# A minibinder against a DUF3368 domain

## The starting interface

The starting design is a 63-residue minibinder with a helix and four strands. Its first strand runs along a loop of the target, a DUF3368 domain-containing protein from Verrucomicrobiota, while its helix and other strands rest against target helices.

Target sequence: MIVVGDASVFIALQRIDALPLLPQLFGQVHIPDAVWREVFQPRPPVNAPEIPDWIERHSVAPSLHSDRQLTSLDPGEAEAIQLAQLLRAELLLIDEAAGRRIAIRLGLKVTGVVGVLIEARRRCEIPELRPYLERLRSAGFWLGEPLITAALRLAEEPPQS

Starting binder sequence: SIDEILRRFPGFEVIELFREDGRRAALLVPRDEQDEVRRALAAEGDLEYEFDEREQTFYLRER

The two are predicted to dock like this:
């Protein structure tokens, strides 16, 4: 399964100490250089974090000619969508509304941090979903009650047999 | 497909799941747009849905 990540999902998971869920769910995640710079490199180098070995980093040349819709997005989002198209990614991890809408219009399958947490609960990688959603809210991510109710219901949905 | 619904209604809050046993979504739809969403869902032969009026949410499942 080829999975590409945008910075928004990585940042959210870091804020709630849940970044290890990504390798547990997906094994390897692919990111463009713009996402790497935003998430992993901006700190001064005394104990600068190394990129995790489950992340594969890619250089993606800007392709202004192929998708004009991408010009309205942050570089990280634009490069993540381009990388997902290049790799024929089966999933793009992205939370930003504009980037998500463009990715869907381009035929990409997407999920965000709430979707990652739901799948982690369903696979028993976390014991309960609600505490993680509350950690997101406490970390400054806006989650309305209808969205939380939907997430809890989706996480409890049994597999079809 | 769920993708066709999501492309047609791009402005709503949504949770998208990609699962081995089929795709799921929750789509939060304002009251004045719910009838149009129901018509679009009826045209999708391989979609099932449930609606929760209290949360104004469609829960979508591909067969």
């Amino acid at each position: 399964m080829i999975v590409v990540g945008d910075a928004s999902v990585f940042i959210a998971l870091q804020r709630i100490d849940a970044l290890p869920l990504l390798p547990q769910l997906f094994g390897q995640v692919h990111i463009p250089d713009a996402v790497w710079r935003e998430v992993f490199q901006p700190r001064p180098p005394v104990n600068a974090p190394e990129i995790p070995d489950w992340i594969e980093r890619h250089s993606v040349a800007p392709s202004l000619h192929s998708d004009r819709q991408l010009t309205s997005l942050d570089p990280g989002e634009a490069e993540a969508i381009q990388l997902a198209q290049l790799l024929r990614a089966e999933l793009l991890l992205i939370d930003e509304a504009a980037g998500r809408r463009i990715a869907i219009r381009l035929g990409l399958k997407v999920t965000g941090v709430v979707g990652v947490l739901i799948e982690a609960r369903r696979r028993c990688e976390i014991p309960e979903l609600r505490p993680y959603l509350e950690r997101l809210r406490s970390a400054g991510f806006w989650l309305g009650e209808p969205l939380i109710t939907a997430a809890l219901r989706l996480a409890e949905e049994p597999p079809q047999s | 497909s769920i993708d066709e619904i999501l492309r047609r209604f791009p402005g709503f809050e949504v949770i998208e799941l990609f699962r081995e046993d089929g795709r799921r979504a929750a789509l939060l739809v304002p009251r004045d747009e719910q009838d149009e969403v129901r018509r679009a869902l009826a045209a999708e032969g391989d979609l099932e849905y449930e609606f929760d009026e209290r949360e104004q949410t469609f829960y979508l499942r591909e067969r």

Residues numbered above 63 are the target's; the rest are the binder's unless marked otherwise. Binder I15 and L17 meet a hydrophobic face that includes I118, L147 and L154, and E16 hydrogen-bonds through its backbone to T111.

Every structure and effect here comes from computer modelling, with nothing measured. Each step alters the template, meaning the best design so far, and is compared with it.

## The hydrophobic face

Step 1. L17 packs against G115, I118 and L154, and Y59 against A150 and R153. What follows from L to V at position 17 with Y to F at position 59?

Prediction: Computed binding goes up, and both substitutions enter the template. V17 touches only I118, while F59 adds L154. A ring without a hydroxyl may suit this nonpolar patch, though either change could be responsible.

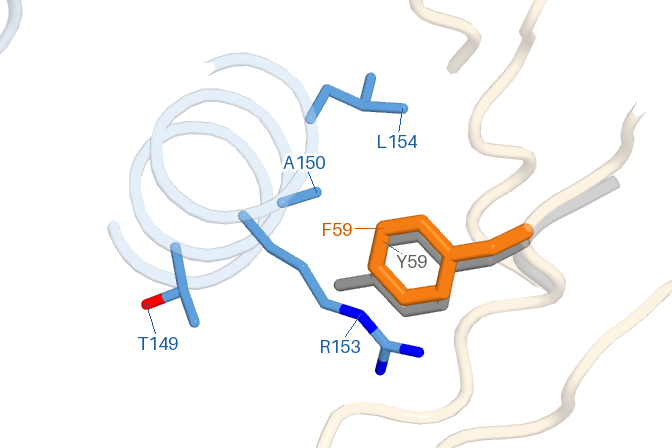
Y to F at position 59 beside T149, A150, R153 and L154, with the old side chain gray, the new one orange and target residues blue. Only one of the repeated predictions is pictured each time, with dashes for its possible hydrogen bonds; some don't hold up in repeat predictions, and the text doesn't count them.

Step 2. E13 touches L147, and L28 lies against P146 and L147. How do E to K at position 13 and L to Q at position 28 fare?

Prediction: Predicted affinity decreases sharply, so the template stands. K13 only grazes W142, and Q28 trades its packing for a hydrogen bond to the P146 backbone. Uncovering L147 is a plausible cost.

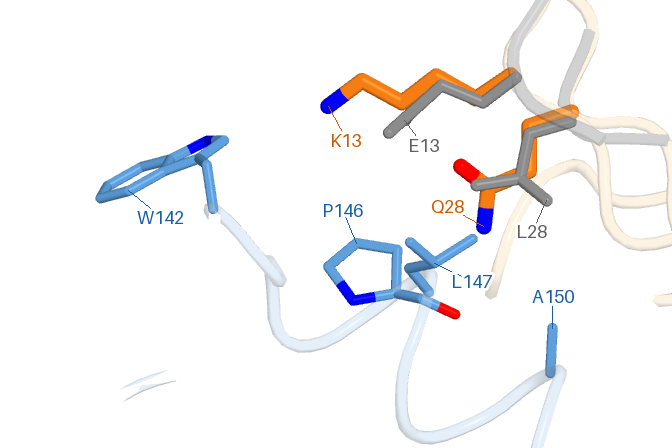
L to Q at position 28 and E to K at position 13, near W142, P146 and L147.

## The target loop and its flanks

Step 3. E16 forms a salt bridge with R100 and touches V110, while R23 lies against the like-charged K109. What about E to W at position 16 with R to Y at position 23?

Prediction: The pair is strongly disfavored by the calculation and is dropped. Both rings touch K109 and the T111 backbone bond survives, but the R100 salt bridge goes and L6 leaves I104. The added bulk may disturb the fit.

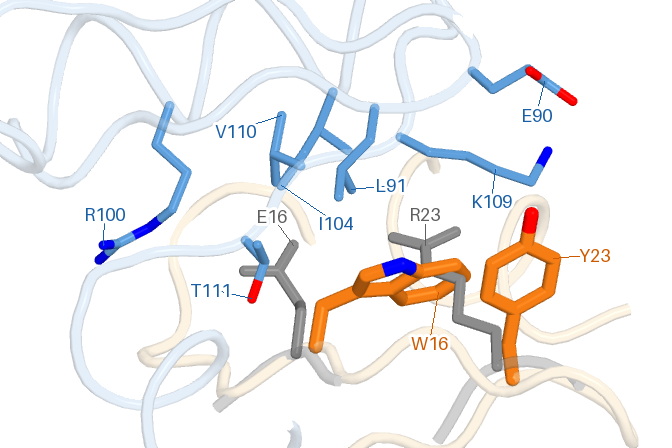
E to W at position 16 and R to Y at position 23, near R100, K109, V110 and T111.

Step 4. E13 contacts L147, E16 contacts R100, V110 and T111, and F59 covers A150, R153 and L154. What results from E to D at position 13, E to G at position 16 and F to K at position 59?

Prediction: Predicted binding is greatly reduced, and the template stays. The model cannot place this variant reliably. Glycine may loosen the strand, and lysine would bring positive charge near R153.

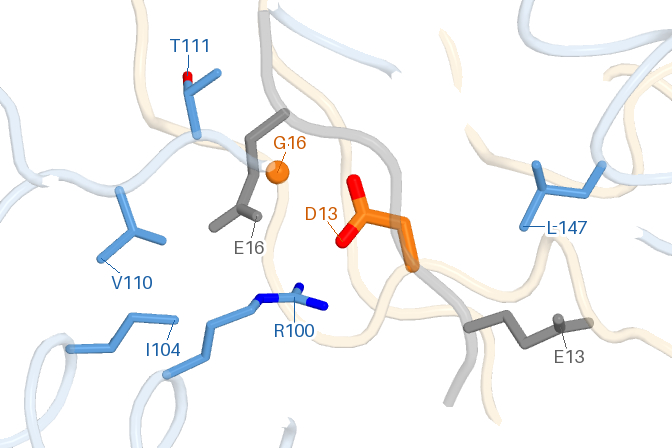
E to G at position 16 and E to D at position 13, overlaid on the template's pose near R100, T111 and L147.

Step 5. V14 barely reaches R100, and F59 sits on A150, R153 and L154. What do V to Y at position 14 and F to M at position 59 do?

Prediction: The variant is predicted to bind much more weakly and is set aside. Y14 hydrogen-bonds to R100 and packs against it and I104, but M59 misses A150, and several other contacts fade. Methionine may fill the patch less well than a ring.

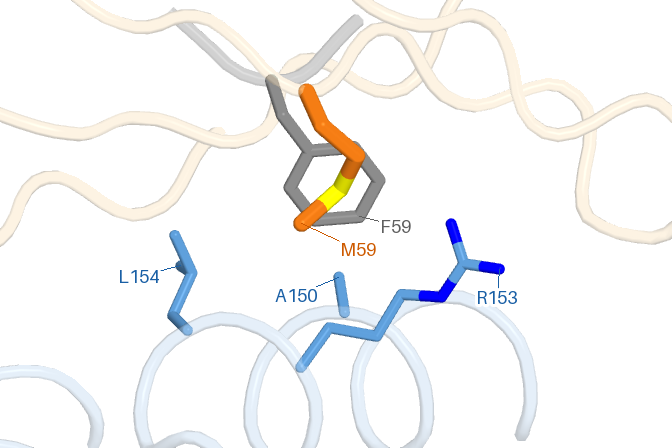
F to M at position 59, beside A150, R153 and L154.

Step 6. P10 rests on R101, A26 touches L154, and R61 hydrogen-bonds to Q160. What is the effect of P to D at position 10, A to G at position 26 and R to K at position 61?

Prediction: Computed binding goes down steeply, and nothing is kept. No dependable pose emerges, so contacts cannot explain the result. Glycine in the second strand might destabilize the sheet.

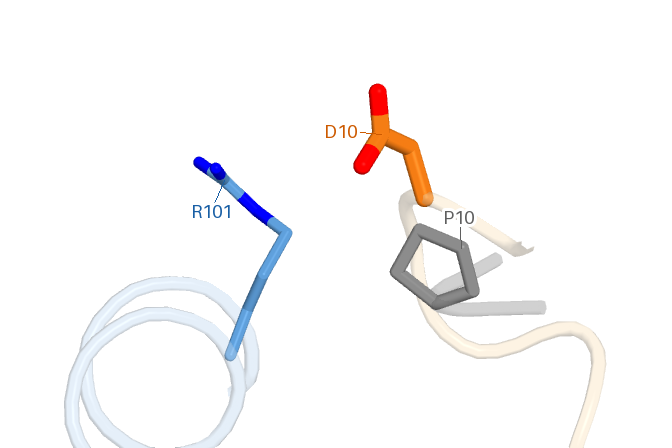
P to D at position 10, overlaid on the template's pose beside R101.

Step 7. E16 pairs with R100, L28 packs against P146 and L147, and N-terminal to the last strand, E55 touches T149. What comes of E to Q at position 16, L to F at position 28 and E to N at position 55?

Prediction: Predicted binding is improved, and all three join the template. Q16 gives up the salt bridge but hydrogen-bonds to the V110 backbone, keeping the T111 bond. F28 adds A150, and N55 adds P146. Unlike glutamate, glutamine can donate a bond to a backbone carbonyl, which may help alongside the broader packing.

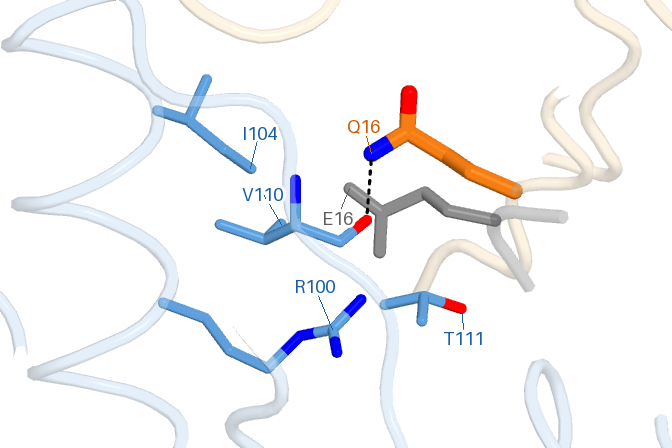
E to Q at position 16, among R100, I104, V110 and T111.

Step 8. Q16 bonds to the backbone of V110 and T111, and E50 forms a salt bridge with R153. How does the design respond to Q to H at position 16 and E to D at position 50?

Prediction: Predicted affinity decreases, leaving the template as it is. H16 keeps both bonds and adds packing, including on I104, while D50 retains the salt bridge. F18 loses K109 and N55 loses T149, but the contacts offer no clear explanation.

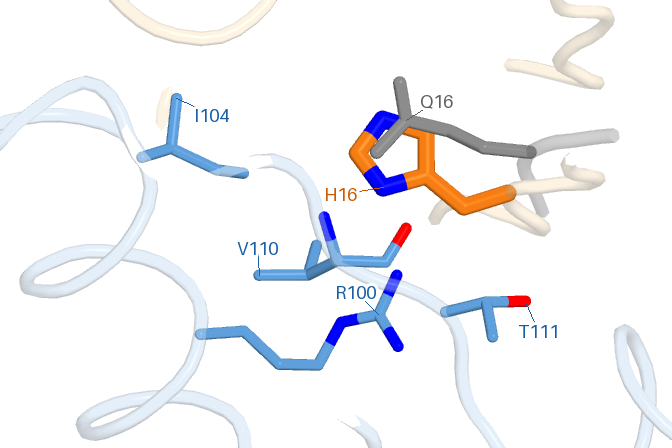
Q to H at position 16, among R100, I104, V110 and T111.

Step 9. F18 packs against L91, K109 and V110, while R19 lies by the like-charged R122 and bonds to the backbone of E157 and P158. What happens with F to L at position 18 and R to L at position 19?

Prediction: The calculation disfavors the pair, which is not retained. L18 keeps only L91 of its packing partners and gains a backbone bond to E119; L19 moves to target M1 and E119. Lost ring packing and arginine bonds may outweigh the relief of charge repulsion.

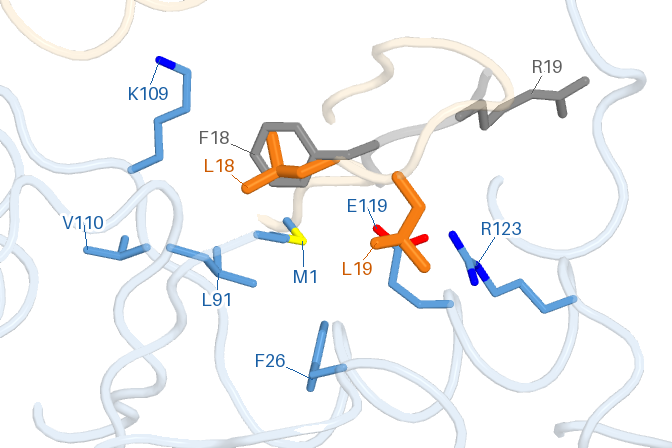
R to L at position 19 and F to L at position 18, with the old binder overlaid on the new pose near target M1, L91, K109 and E119.

Step 10. Q16 bonds to V110 and T111, and F59 covers A150, R153 and L154. Where do Q to E at position 16 and F to W at position 59 lead?

Prediction: Computed binding goes far down, and the template is unchanged. E16 only brushes the loop, while W59 keeps the same partners. Earlier templates held the T111 bond with glutamate, so the bulkier tryptophan may share the blame by shifting the binder.

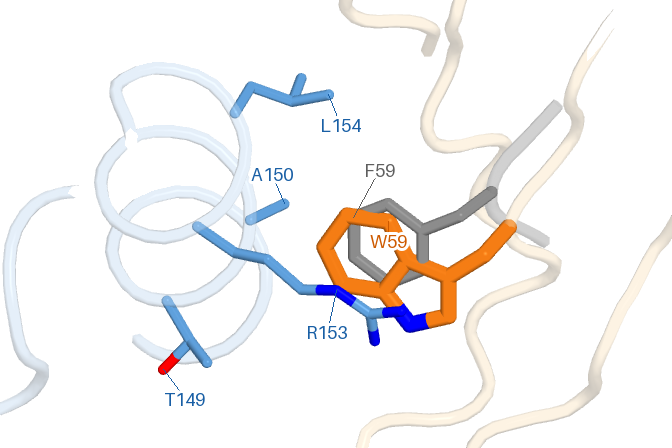
F to W at position 59, beside T149, A150, R153 and L154.

## The arginine-rich helix and the first strand

Step 11. P10 touches R101, and R54 has no lasting target contact. What follows from P to A at position 10 with R to K at position 54?

Prediction: This design is predicted to bind more tightly and becomes the template. A10 reaches R101, I104 and R105, while K54 stays clear of the target. Removing proline's constraint may let the binder loop settle against this helix, although the substitution is not tested alone.

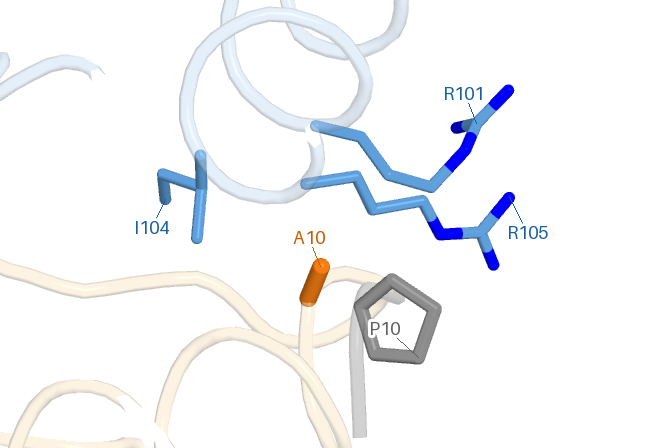
P to A at position 10, against R101, I104 and R105.

Step 12. G11 skims R101, V14 skims R100 and I104, and F18 packs against L91 and K109. What about G to D at position 11, V to S at position 14 and F to L at position 18?

Prediction: Predicted binding is heavily reduced, and all three are discarded. D11 forms salt bridges with R101 and R105, and S14 makes a backbone bond to R100. However, L18 hardly reaches K109 and I15 loses L147, suggesting that the strand sits less snugly.

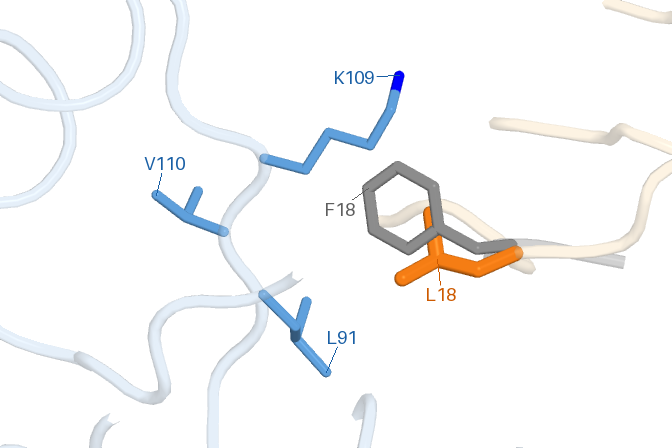
F to L at position 18, near L91, K109 and V110.

Step 13. G11 and V14 only lightly touch the target helix. How do G to D at position 11 and V to S at position 14 fare with F18 in place?

Prediction: Computed binding goes down, less steeply than in step 12, and the template holds. The same salt bridges and backbone bond form. The comparison points to an extra cost from L18 in that combination.

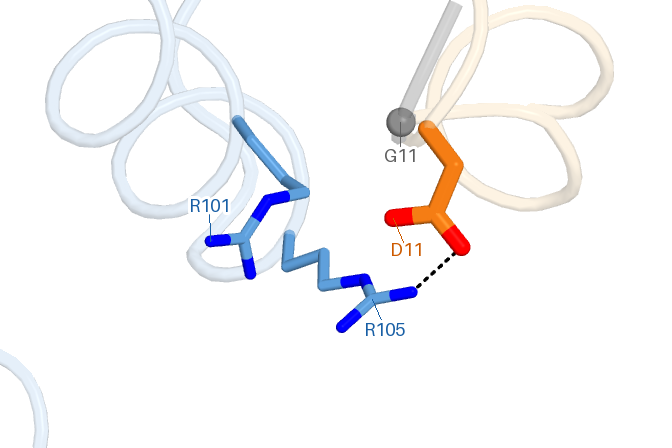
G to D at position 11, beside R101 and R105.

Step 14. G11 is near R101, F18 contacts L91 and K109, and R19 contacts R122. What results from G to D at position 11, F to L at position 18 and R to T at position 19?

Prediction: Predicted affinity decreases, so none is adopted. D11 again pairs with both arginines, L18 keeps its partners and gains a backbone bond to E119, and T19 touches R122, which V17 loses. The milder drop than in step 12 suggests that leucine's cost depends on its neighbors.

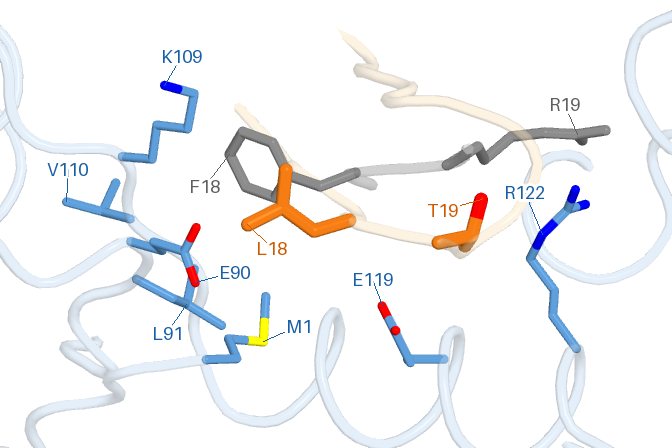
F to L at position 18 and R to T at position 19, near L91, K109, E119 and R122.

Step 15. V14 grazes R100 and I104, and A25 makes no steady target contact. What do V to S at position 14 and A to V at position 25 do?

Prediction: Predicted binding is essentially unchanged, and the template stays. S14 bonds to R100 through backbone and side chain, while V25 remains uninvolved. Serine seems tolerated, which implicates D11 in step 13, perhaps because the loop needs glycine's flexibility.

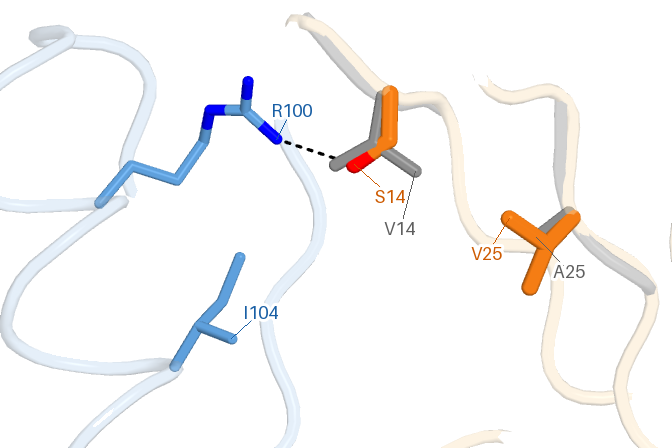
V to S at position 14 and A to V at position 25, with R100 and I104.

Step 16. L6 barely meets I104, and F18 lies on L91 and K109. What comes of L to Q at position 6 and F to Y at position 18?

Prediction: The variant is predicted to bind far more weakly and is not carried forward. Q6 remains marginal, and Y18 adds a bond to the V110 backbone, but Q16 loses its T111 bond and R7 and A10 each lose a contact. The hydroxyl may displace the strand, or glutamine may unsettle the binder helix.

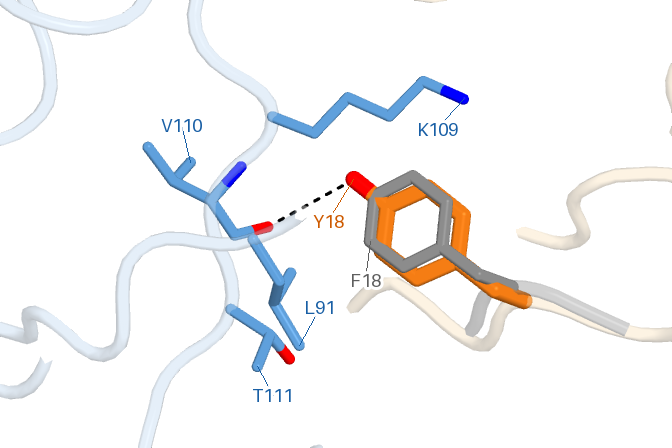
F to Y at position 18, near L91, K109, V110 and T111.

Step 17. V17 touches I118, R122 and L154, and F18 touches L91 and K109. What is the effect of V to I at position 17 with F to I at position 18?

Prediction: The calculation disfavors this pair, and the template remains. I17 loses R122 and I18 loses L91. Isoleucine probably cannot span position 18's site as the ring does.

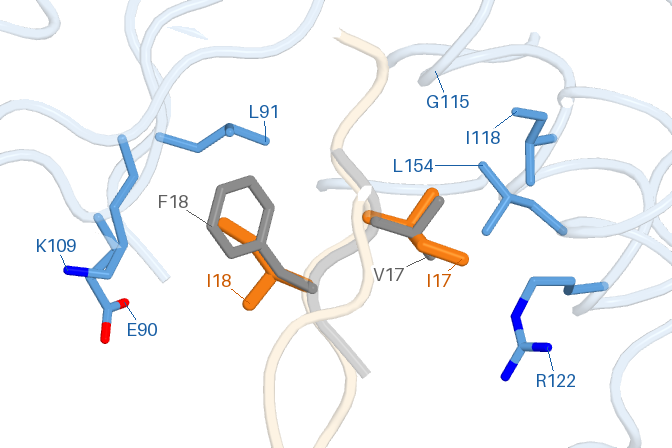
V to I at position 17 and F to I at position 18, near L91, K109, I118, R122 and L154.

## The whole interface

The best design is the template from step 11, combining steps 1, 7 and 11. Its interface is modelled with confidence, and its predicted binding is greatly improved over the start.

Final binder sequence: SIDEILRRFAGFEVIQVFREDGRRAALFVPRDEQDEVRRALAAEGDLEYEFDEKNQTFFLRER

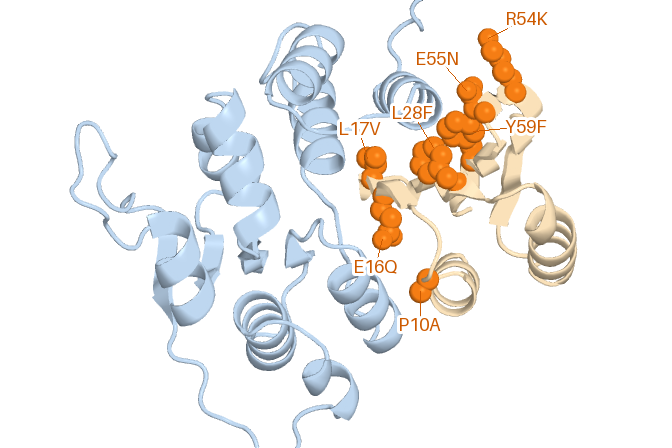
The final complex, with the target pale blue, the binder pale orange and side chains that differ from the start as orange spheres.

The predictions favor nonpolar side chains on the target's hydrophobic face: I15 against L147 and L154, V17 against I118, F28 over P146, L147 and A150, and F59 against A150 and R153. Along the target loop, they favor glutamine at position 16 for bonding to the backbone, and phenylalanine at position 18 to span L91 and K109. Beside the arginine-rich helix, they favor a small alanine at position 10 and glycine at position 11.

Most of these preferences are inferred from combined substitutions. With that caution, the calculation argues against glutamine at position 28, glycine or bulky rings at position 16, and the replacements tried for F18 and F59. It also argues against adding aspartate at position 11 merely to pair with target arginines: the salt bridges form each time, yet computed binding goes down.